# Designing a minibinder for pyridoxamine 5'-phosphate oxidase

The target is pyridoxamine 5'-phosphate oxidase from Xanthomonadaceae.

Target sequence: MSTPSIDRAAHIEHLAELIHDVDVAMMTTIARDGRLVSRPLGTQEVEFDGDLWFATGRDSDKVAEITANPQVNVSYASTSKNSYLSVAGRASIVNDRAKIDELWSPAMKLFFPGGKDDPDLCLIRVEVDSAEYWDGPGSFFGKALYIALTAVTSDPASLSENERFEL

Starting binder sequence: MTLPEQFKALYRLNRQVMRLKSEAKKMGDSLDRAEKIALYNAMLEKIYLAMKAVKDEWYAQRGGTYEDALASGKLSPVFKQYEG

The two are predicted to dock like this:
């Protein structure tokens, strides 16, 4: 049996692989009236360690919604790889200077003309609680890793191209 | 390629160079590391200028400016998808 820390590290590596080539994710939040609402967000190049990171405008509806209710879904789709990922987690709005420095590139000035100190710039941190994925043939490395990880479960169905797991 | 397609390709390229820079930062301190980081920073600046030019041209074709659309909250979905 795998230990929880080994299972977590393997899951993190697998999630990172699924996210790697998806430039735009869909984030779903809970609106004030209880509706689920979604919008696209640009994927950031930051090492995945169990948290997802996005840059957004402070005065946007998604920020107000996350502040009121932190439950979110983040979805990634790669039709070229036939690979899909659904992440359930808790979002928070943070001003982490070190994280801003890590993910900052000059291209972000197109959205935040004030640079790293733009008053509209804030980060969304999503702490991943669980994920489910559907893997296609183009994800060979991730599929091989998934098979190796699931071989310890005793559940033959866990070797399928679809799995849901907790982090 | 259309202007939106060019922008998408540049966004992907920016992410790739950011990844290379992140990997280079994990190297031990060396002249090679410093040269790689300097190269990637120069590339990121050029990518920014190219993305800006594509956005500026897209809005110019439609009789406006990116800056006015950004300030008014009326960015085209073509570009807003990266910022939500």
């Amino acid at each position: 049996m795998s230990t929880p820390s080994i299972d977590r590290a393997a899951h993190i590596e697998h999630l990172a692989e699924l996210i790697h080539d998806v430039d735009v994710a869909m984030m779903t939040t809970i609106a004030r009236d209880g509706r689920l609402v979604s919008r696209p967000l640009g994927t950031q190049e930051v090492e995945f360690d169990g948290d997802l990171w996005f840059a957004t405008g402070r005065d946007s509806d998604k920020v107000a919604e996350i502040t009121a209710n932190p439950q979110v879904n983040v979805s990634y789709a790669s039709t070229s790889k036939n690979s899909y990922l659904s992440v359930a987690g808790r979002a928070s709005i943070v001003n982490d200077r070190a994280k801003i420095d890590e993910l900052w590139s000059p291209a972000m000035k197109l959205f935040f003309p004030g640079g790293k100190d733009d008053p509209d710039l804030c980060l969304i941190r999503v702490e991943v609680d669980s994920a489910e994925y559907w893997d296609g043939p183009g994800s060979f490395f991730g599929k091989a890793l998934y098979i190796a990880l699931t071989a310890v479960t005793s559940d033959p169905a866990s070797l399928s191209e679809n799995e849901r797991f907790e982090l | 390629m259309t202007l939106p397609e060019q922008f998408k390709a540049l966004y992907r390229l920016n992410r790739q160079v950011m990844r290379l820079k992140s990997e280079a930062k994990k190297m031990g301190d060396s002249l090679d590391r410093a040269e790689k980081i300097a190269l990637y920073n120069a590339m990121l600046e050029k990518i920014y200028l190219a993305m800006k030019a594509v956005k500026d041209e897209w809005y110019a074709q439609r009789g406006g400016t990116y800056e006015d659309a950004l300030a008014s909250g009326k960015l085209s979905p073509v570009f807003k998808q990266y910022e939500g």

All structures and effects described here come from computational prediction, and real binding may differ.

## The binder's first two helices

What happens when the starting binder takes two mutations, arginine 12 to serine and tyrosine 48 to phenylalanine? Arg12 forms a salt bridge with target Asp23, while Tyr48 lies against target Pro106, Ala107, Lys109 and Leu110.

Prediction: Binding is essentially unchanged, so the starting design remains the current lead. Ser12 only grazes Asp23, and Phe48 keeps all the tyrosine's partners. Neither the salt bridge nor the hydroxyl seems essential.

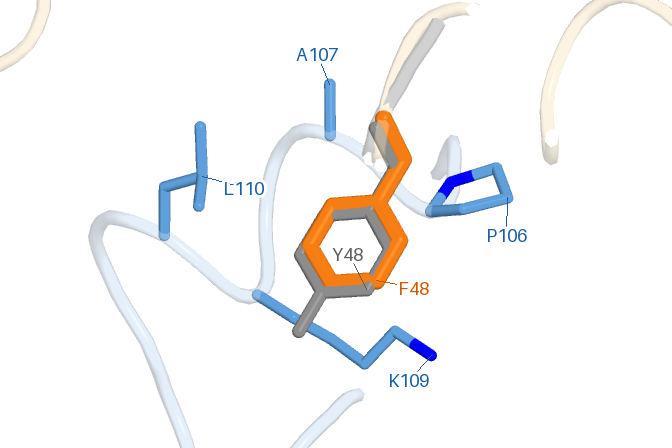
Tyrosine 48 to phenylalanine beside target Pro106, Ala107, Lys109 and Leu110, with the old side chain gray, the new one orange and target residues blue. In every panel, a dashed line is a polar contact in that particular model; the text goes by what most predictions agree on, which may be fewer bonds.

How does a variant with tyrosine 11 to phenylalanine and phenylalanine 79 to leucine fare? Tyr11 contacts target Asp23 and Gly42 and hydrogen-bonds to the Thr43 backbone; Phe79 brushes target Phe111.

Prediction: Modelled binding is stronger, and this variant becomes the current lead. Phe11 keeps the packing without the hydrogen bond, and Leu79 still brushes Phe111. The contacts offer no clear reason for the gain.

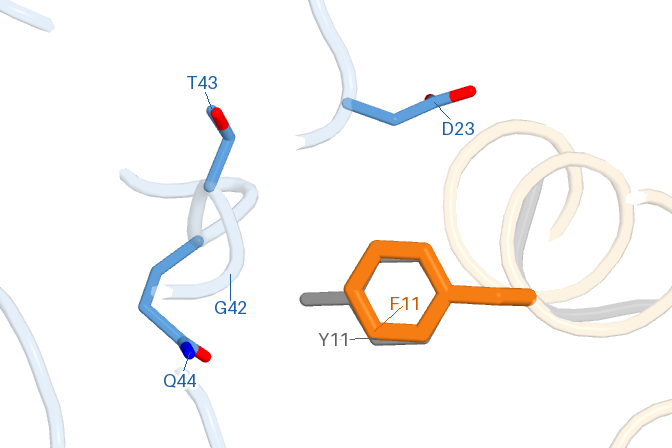
Tyrosine 11 to phenylalanine near target Asp23, Gly42, Thr43 and Gln44.

Binder Phe7 rests on target Leu110, and binder Leu44 on target Pro106. What follows from phenylalanine 7 to tryptophan with leucine 44 to tyrosine?

Prediction: Expected binding is far weaker, and the binder cannot be placed reliably. Either larger ring might crowd a close-fitting surface, but there are no dependable contacts to check.

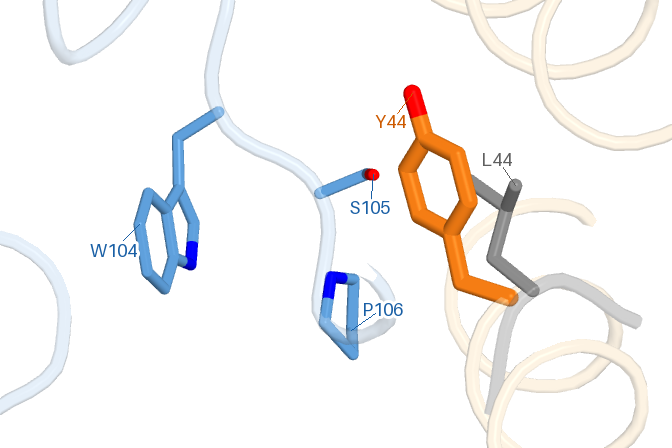
Leucine 44 to tyrosine near target Trp104, Ser105 and Pro106.

## The second helix and the binder's tail

What about tyrosine 48 to leucine with lysine 80 to glutamate? Tyr48 covers target Pro106, Ala107, Lys109 and Leu110, whereas Lys80 hardly reaches target Pro40.

Prediction: This pair makes predicted binding much weaker. Leu48 loses Lys109, Glu80 skims target Phe111, and binder Met18 and Tyr82 lose target Leu103 and Phe111, respectively. Either the branched leucine or the charge reversal could be unsettling the fit.

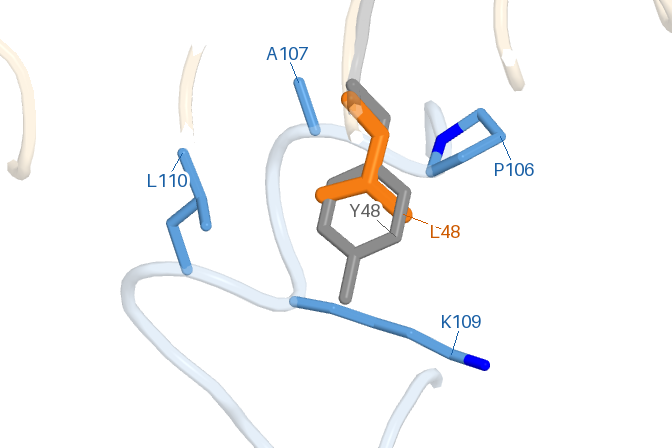
Tyrosine 48 to leucine beside target Pro106, Ala107, Lys109 and Leu110.

Binder Met51 touches target Ala107 and Leu110, and binder Tyr82 touches target Val24 and Phe111. How do methionine 51 to tryptophan and tyrosine 82 to valine affect binding?

Prediction: Computed binding is far weaker. Trp51 keeps the same partners, but Val82 meets target Ala55 and Phe112 instead, and binder Phe7 leaves Leu110. Valine may be too short to replace the ring, though tryptophan's bulk could also contribute.

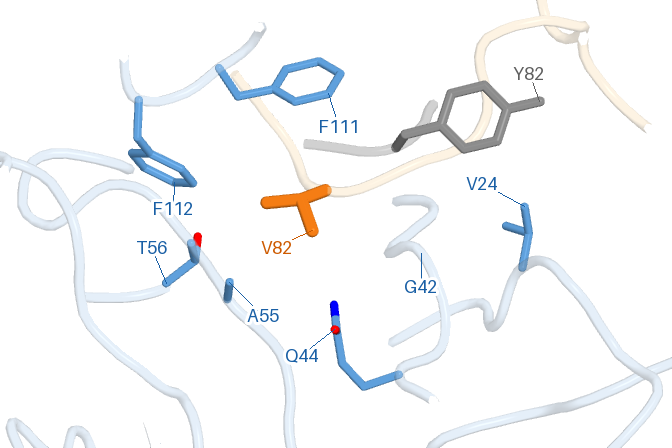
Tyrosine 82 to valine amid target Val24, Gly42, Gln44, Ala55, Thr56, Phe111 and Phe112.

What is the effect of tyrosine 48 to methionine with glutamate 83 to asparagine? Tyr48 spans target Pro106, Ala107, Lys109 and Leu110, and Glu83 leans on target Phe111.

Prediction: There is little change in modelled binding, and the current lead stays. Asn83 keeps Phe111, while Met48 retains only Pro106 and Ala107. Losing Lys109 is tolerated here, so that loss alone probably does not explain the Leu48 variant.

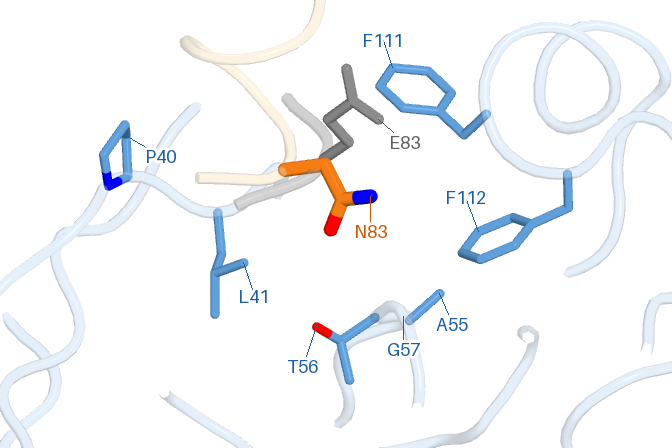
Glutamate 83 to asparagine near target Pro40, Leu41, Ala55, Thr56, Gly57, Phe111 and Phe112.

Binder Leu44 contacts target Pro106, and the backbone of the binder's terminal Gly84 hydrogen-bonds to target Lys62. What do leucine 44 to isoleucine and glycine 84 to valine do?

Prediction: No trustworthy complex emerges, and predicted binding is much weaker. Both new side chains branch next to the backbone, which could disturb the helix or restrict the tail.

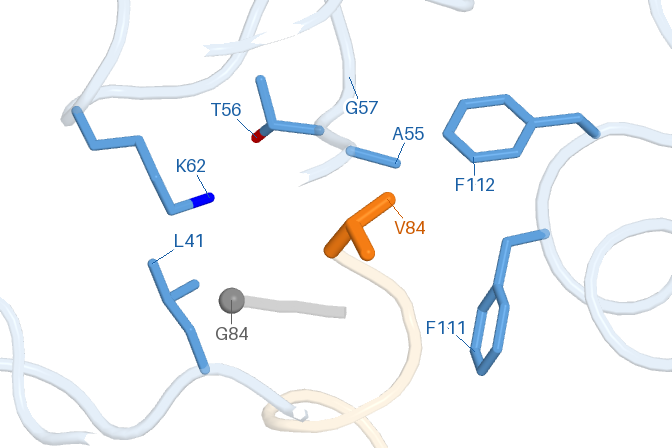
Glycine 84 to valine near target Leu41, Ala55, Thr56, Gly57, Lys62, Phe111 and Phe112.

## Around target Leu110 and Phe111

How does the binder respond to arginine 33 to lysine and lysine 55 to isoleucine? Arg33 has no lasting contact with the target, while Lys55 lies on target Leu110.

Prediction: Expected binding is stronger, making this variant the current lead. Lys33 makes no lasting contact either, and Ile55 stays on Leu110. Binder Tyr66 now packs against Leu110, binder Leu70 reaches target Pro113, and binder Gln81 forms a backbone hydrogen bond with target Gly42. A nonpolar neighbour plausibly suits Leu110 better than a charged one, although the mutations are not tested separately.

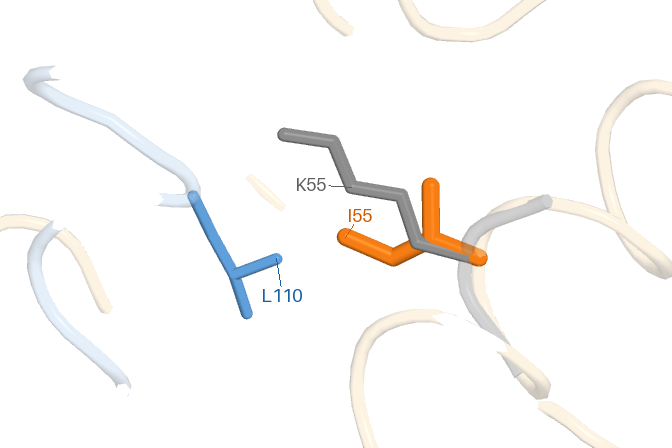
Lysine 55 to isoleucine beside target Leu110.

Binder Glu45 grazes target Pro106 and Lys109, and binder Ile55 sits on target Leu110. What comes of glutamate 45 to aspartate with isoleucine 55 to lysine?

Prediction: Computed binding becomes far weaker. Asp45 grazes only Pro106. Lys55 still reaches Leu110, but binder Leu75 loses target Phe111, and the Gln81 bond to target Gly42 disappears. This fits a nonpolar preference at 55, though the shorter aspartate may matter too.

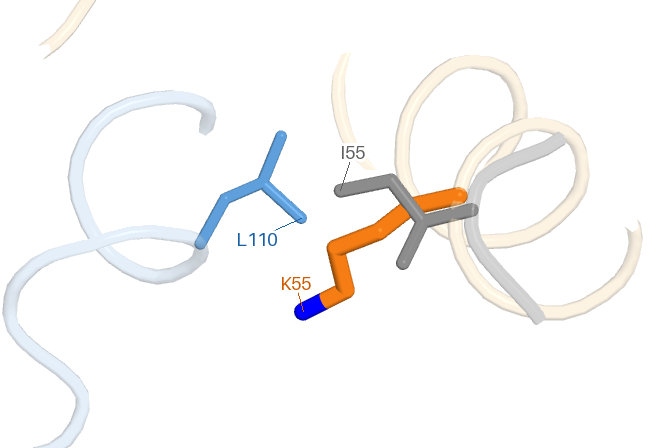
Isoleucine 55 to lysine beside target Leu110.

What results from glycine 28 to serine with leucine 79 to phenylalanine? Gly28, in a binder loop, has no persistent target contact, and Leu79 only brushes target Phe111.

Prediction: The variant shows stronger predicted binding and takes over as the current lead. Ser28 and Phe79 add no contacts, leaving the gain unexplained. Both leucine and phenylalanine at 79 have now appeared in improvements, so neither is clearly preferred.

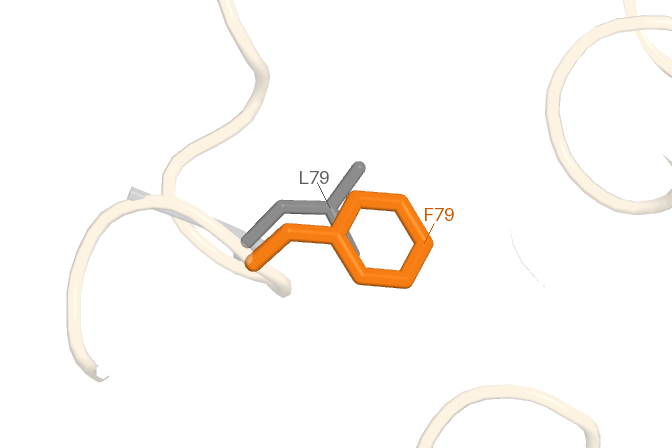
Leucine 79 to phenylalanine, with no target residue close enough to be drawn.

## The tail and its neighbours

In the current lead, Phe79 skims target Phe111, and the Gly84 backbone hydrogen-bonds to target Gln44 and Ala55. How do phenylalanine 79 to isoleucine and glycine 84 to aspartate fare?

Prediction: Much weaker binding is expected. Ile79 still skims Phe111, but Asp84 moves to target Ser60. Binder Gln81 loses target Pro40, Tyr82 loses target Val24, and Glu83 loses its backbone bond to target Gly42. A side chain at 84 may dislodge the tail, which would also fit the Val84 variant.

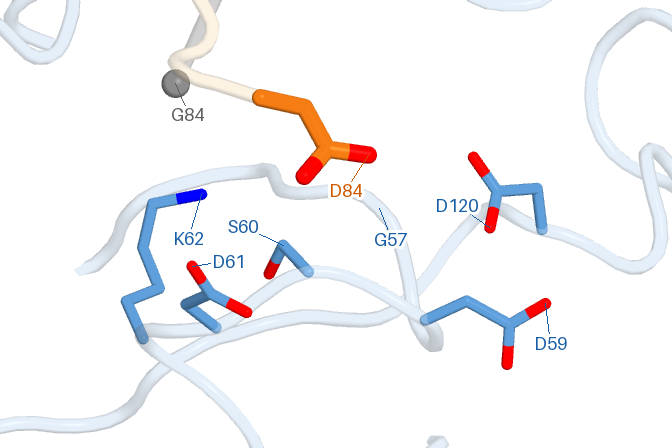
Glycine 84 to aspartate, with the old binder laid onto the new pose, near target Gly57, Asp59, Ser60, Asp61, Lys62 and Asp120.

What happens with arginine 12 to glutamate and glutamate 83 to aspartate? Arg12 pairs with target Asp23. Glu83 hydrogen-bonds to the backbones of target Gly42 and Gly57 and contacts Phe111 and Phe112.

Prediction: Binding is modelled as weaker. Glu12 puts a negative charge near Asp23, although binder Lys8 picks up a salt bridge there. Asp83 keeps only Phe111. Repulsion and lost tail bonds are both plausible causes.

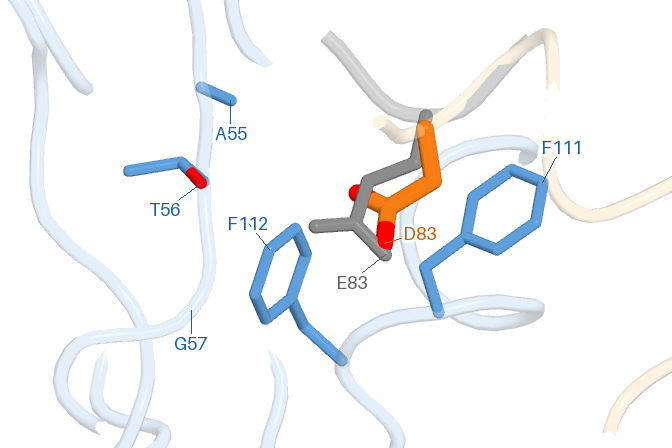
Glutamate 83 to aspartate near target Ala55, Thr56, Gly57, Phe111 and Phe112.

Binder Lys52 packs against target Leu110, and binder Leu75 against target Phe111. What do lysine 52 to valine and leucine 75 to phenylalanine bring?

Prediction: They bring weaker computed binding. Val52 scarcely reaches Leu110, Phe75 stays on Phe111, and binder Gln81 loses its bond to target Gly42. Lysine's long carbon chain may provide reach that valine lacks, or the larger Phe75 may nudge the tail.

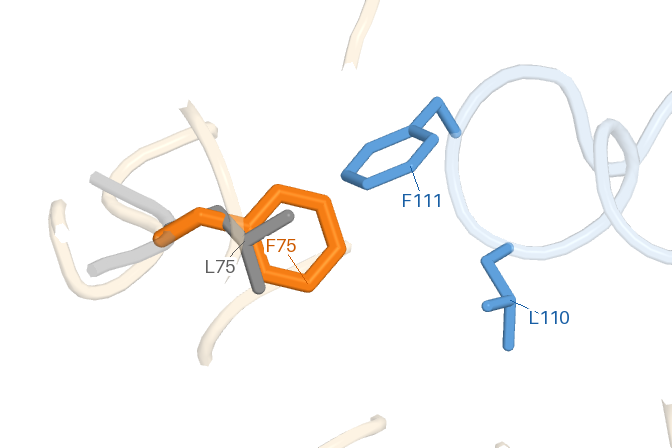
Leucine 75 to phenylalanine beside target Leu110 and Phe111.

## Nonpolar contacts across the interface

How does a variant with phenylalanine 11 to aspartate and tyrosine 48 to arginine compare? Phe11 lies on target Asp23 and Gly42, and Tyr48 on target Pro106, Ala107, Lys109 and Leu110.

Prediction: Its expected binding is far weaker. Asp11 trades packing for a like charge near Asp23, Arg48 loses Lys109, and binder Phe7 shifts from Leu110 to target Phe111. Both mutations replace a ring with a charge, probably a poor exchange at these packing sites.

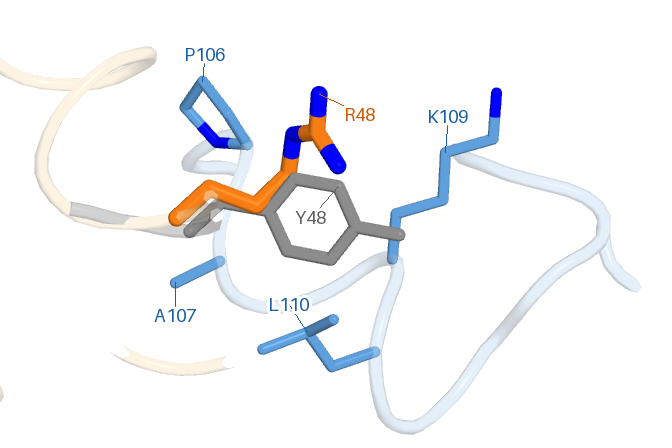
Tyrosine 48 to arginine beside target Pro106, Ala107, Lys109 and Leu110.

Binder Ile55 contacts target Leu110, and binder Tyr82 contacts target Val24. What follows from isoleucine 55 to lysine with tyrosine 82 to isoleucine?

Prediction: Again, predicted binding is much weaker. Lys55 only grazes target Leu110 and Phe111, and Ile82 moves to Phe111. Binder Glu83 and Gly84 lose their bonds to target Gly42, Gln44 and Ala55. Like Val82, Ile82 misses Val24, suggesting that the ring helps seat the tail, but Lys55 may share the blame.

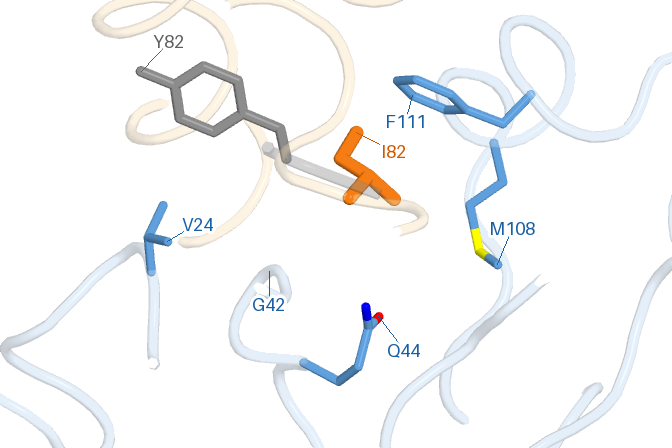
Tyrosine 82 to isoleucine amid target Val24, Gly42, Gln44, Met108 and Phe111.

## The first helix and the acidic patch

What is the effect of arginine 12 to histidine with arginine 19 to asparagine? Arg12 forms a salt bridge with target Asp23, and Arg19 makes glancing contact with target Glu45.

Prediction: Modelled binding holds about steady, and the current lead is kept. His12 hydrogen-bonds to Asp23, and Asn19 rests against target His20 and Glu45. As with Ser12, a neutral polar residue seems sufficient.

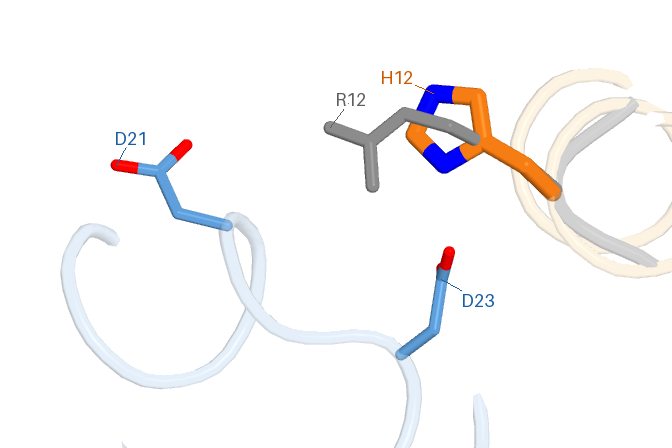
Arginine 12 to histidine beside target Asp21 and Asp23.

Binder Phe7 sits on target Leu110, and binder Phe11 on target Asp23 and Gly42. What do phenylalanine 7 to alanine and phenylalanine 11 to methionine do?

Prediction: The pair leaves computed binding far weaker. Ala7 has no stable contact, and Met11 merely brushes target Ala107. Binder Arg15 also loses its salt bridge to target Glu45 and its bond to the His20 backbone. One or both rings probably hold this helix in position.

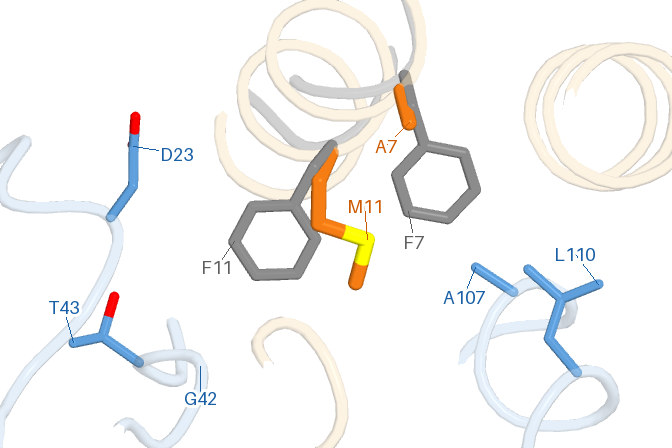
Phenylalanine 11 to methionine and phenylalanine 7 to alanine near target Asp23, Gly42, Thr43, Ala107 and Leu110.

How do phenylalanine 11 to tyrosine and arginine 15 to serine fare? Phe11 touches target Asp23 and Gly42. Arg15 forms salt bridges with target Asp23 and Glu45 and hydrogen-bonds to the His20 and Thr43 backbones.

Prediction: Weaker binding is expected. Tyr11 keeps Asp23 and bonds to the Thr43 backbone, while Ser15 only packs against Glu45. Losing arginine's polar network is a likely cause, though the hydroxyl at 11 may contribute.

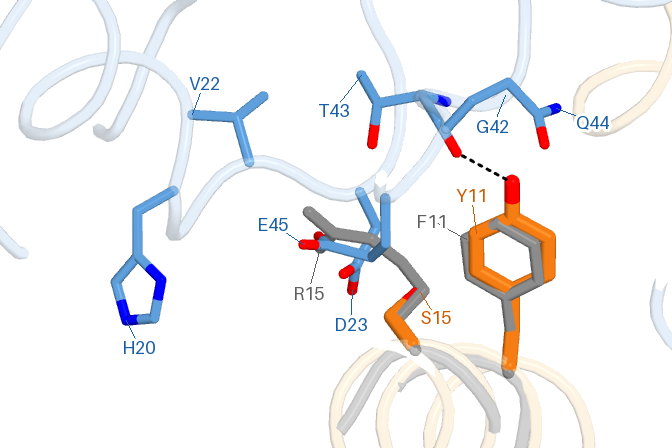
Arginine 15 to serine and phenylalanine 11 to tyrosine near target His20, Val22, Asp23, Gly42, Thr43, Gln44 and Glu45.

## What the target wants from a binder

The best design carries tyrosine 11 to phenylalanine, glycine 28 to serine, arginine 33 to lysine and lysine 55 to isoleucine, with position 79 back at phenylalanine. Its predicted binding is far stronger than the starting binder's, and its interface is modelled with confidence.

Final binder sequence: MTLPEQFKALFRLNRQVMRLKSEAKKMSDSLDKAEKIALYNAMLEKIYLAMKAVIDEWYAQRGGTYEDALASGKLSPVFKQYEG

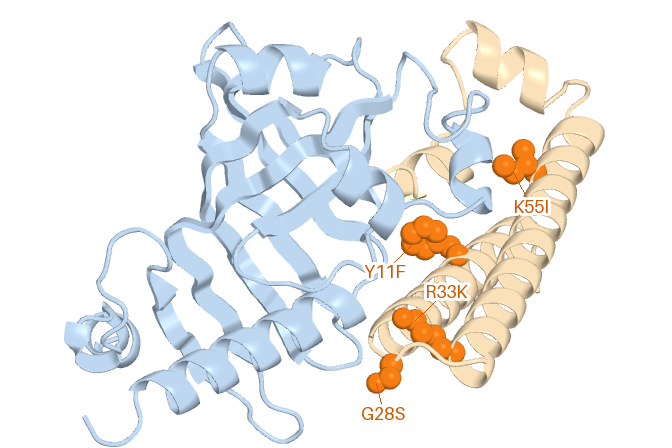
The final complex, with the target pale blue, the binder pale orange and side chains that differ from the start as orange spheres.

Mutations come in pairs throughout, so preferences at single positions are inferences. Over the target's largely nonpolar stretch from Pro106 to Phe111, the predictions favor binder Phe7, Leu44, Met51, Ile55 and Leu75, with the long chain of Lys52. Position 48 accepts tyrosine, phenylalanine or methionine.

Near target Asp23 and Glu45, they favor a ring at binder position 11 and arginine at 15, whose positive charge can bridge both acids. Positions 12 and 19 tolerate neutral polar residues. In the tail, they favor Tyr82 on target Val24, a long Glu83 reaching target Gly57, and a bare Gly84 bonding to target Gln44 and Ala55.

The changes to avoid, judging by predicted binding, are negative charges facing target Asp23, leucine or arginine at binder position 48, lysine at 55, small branched residues at 82, any side chain at 84, and larger rings at 7 and 44 together.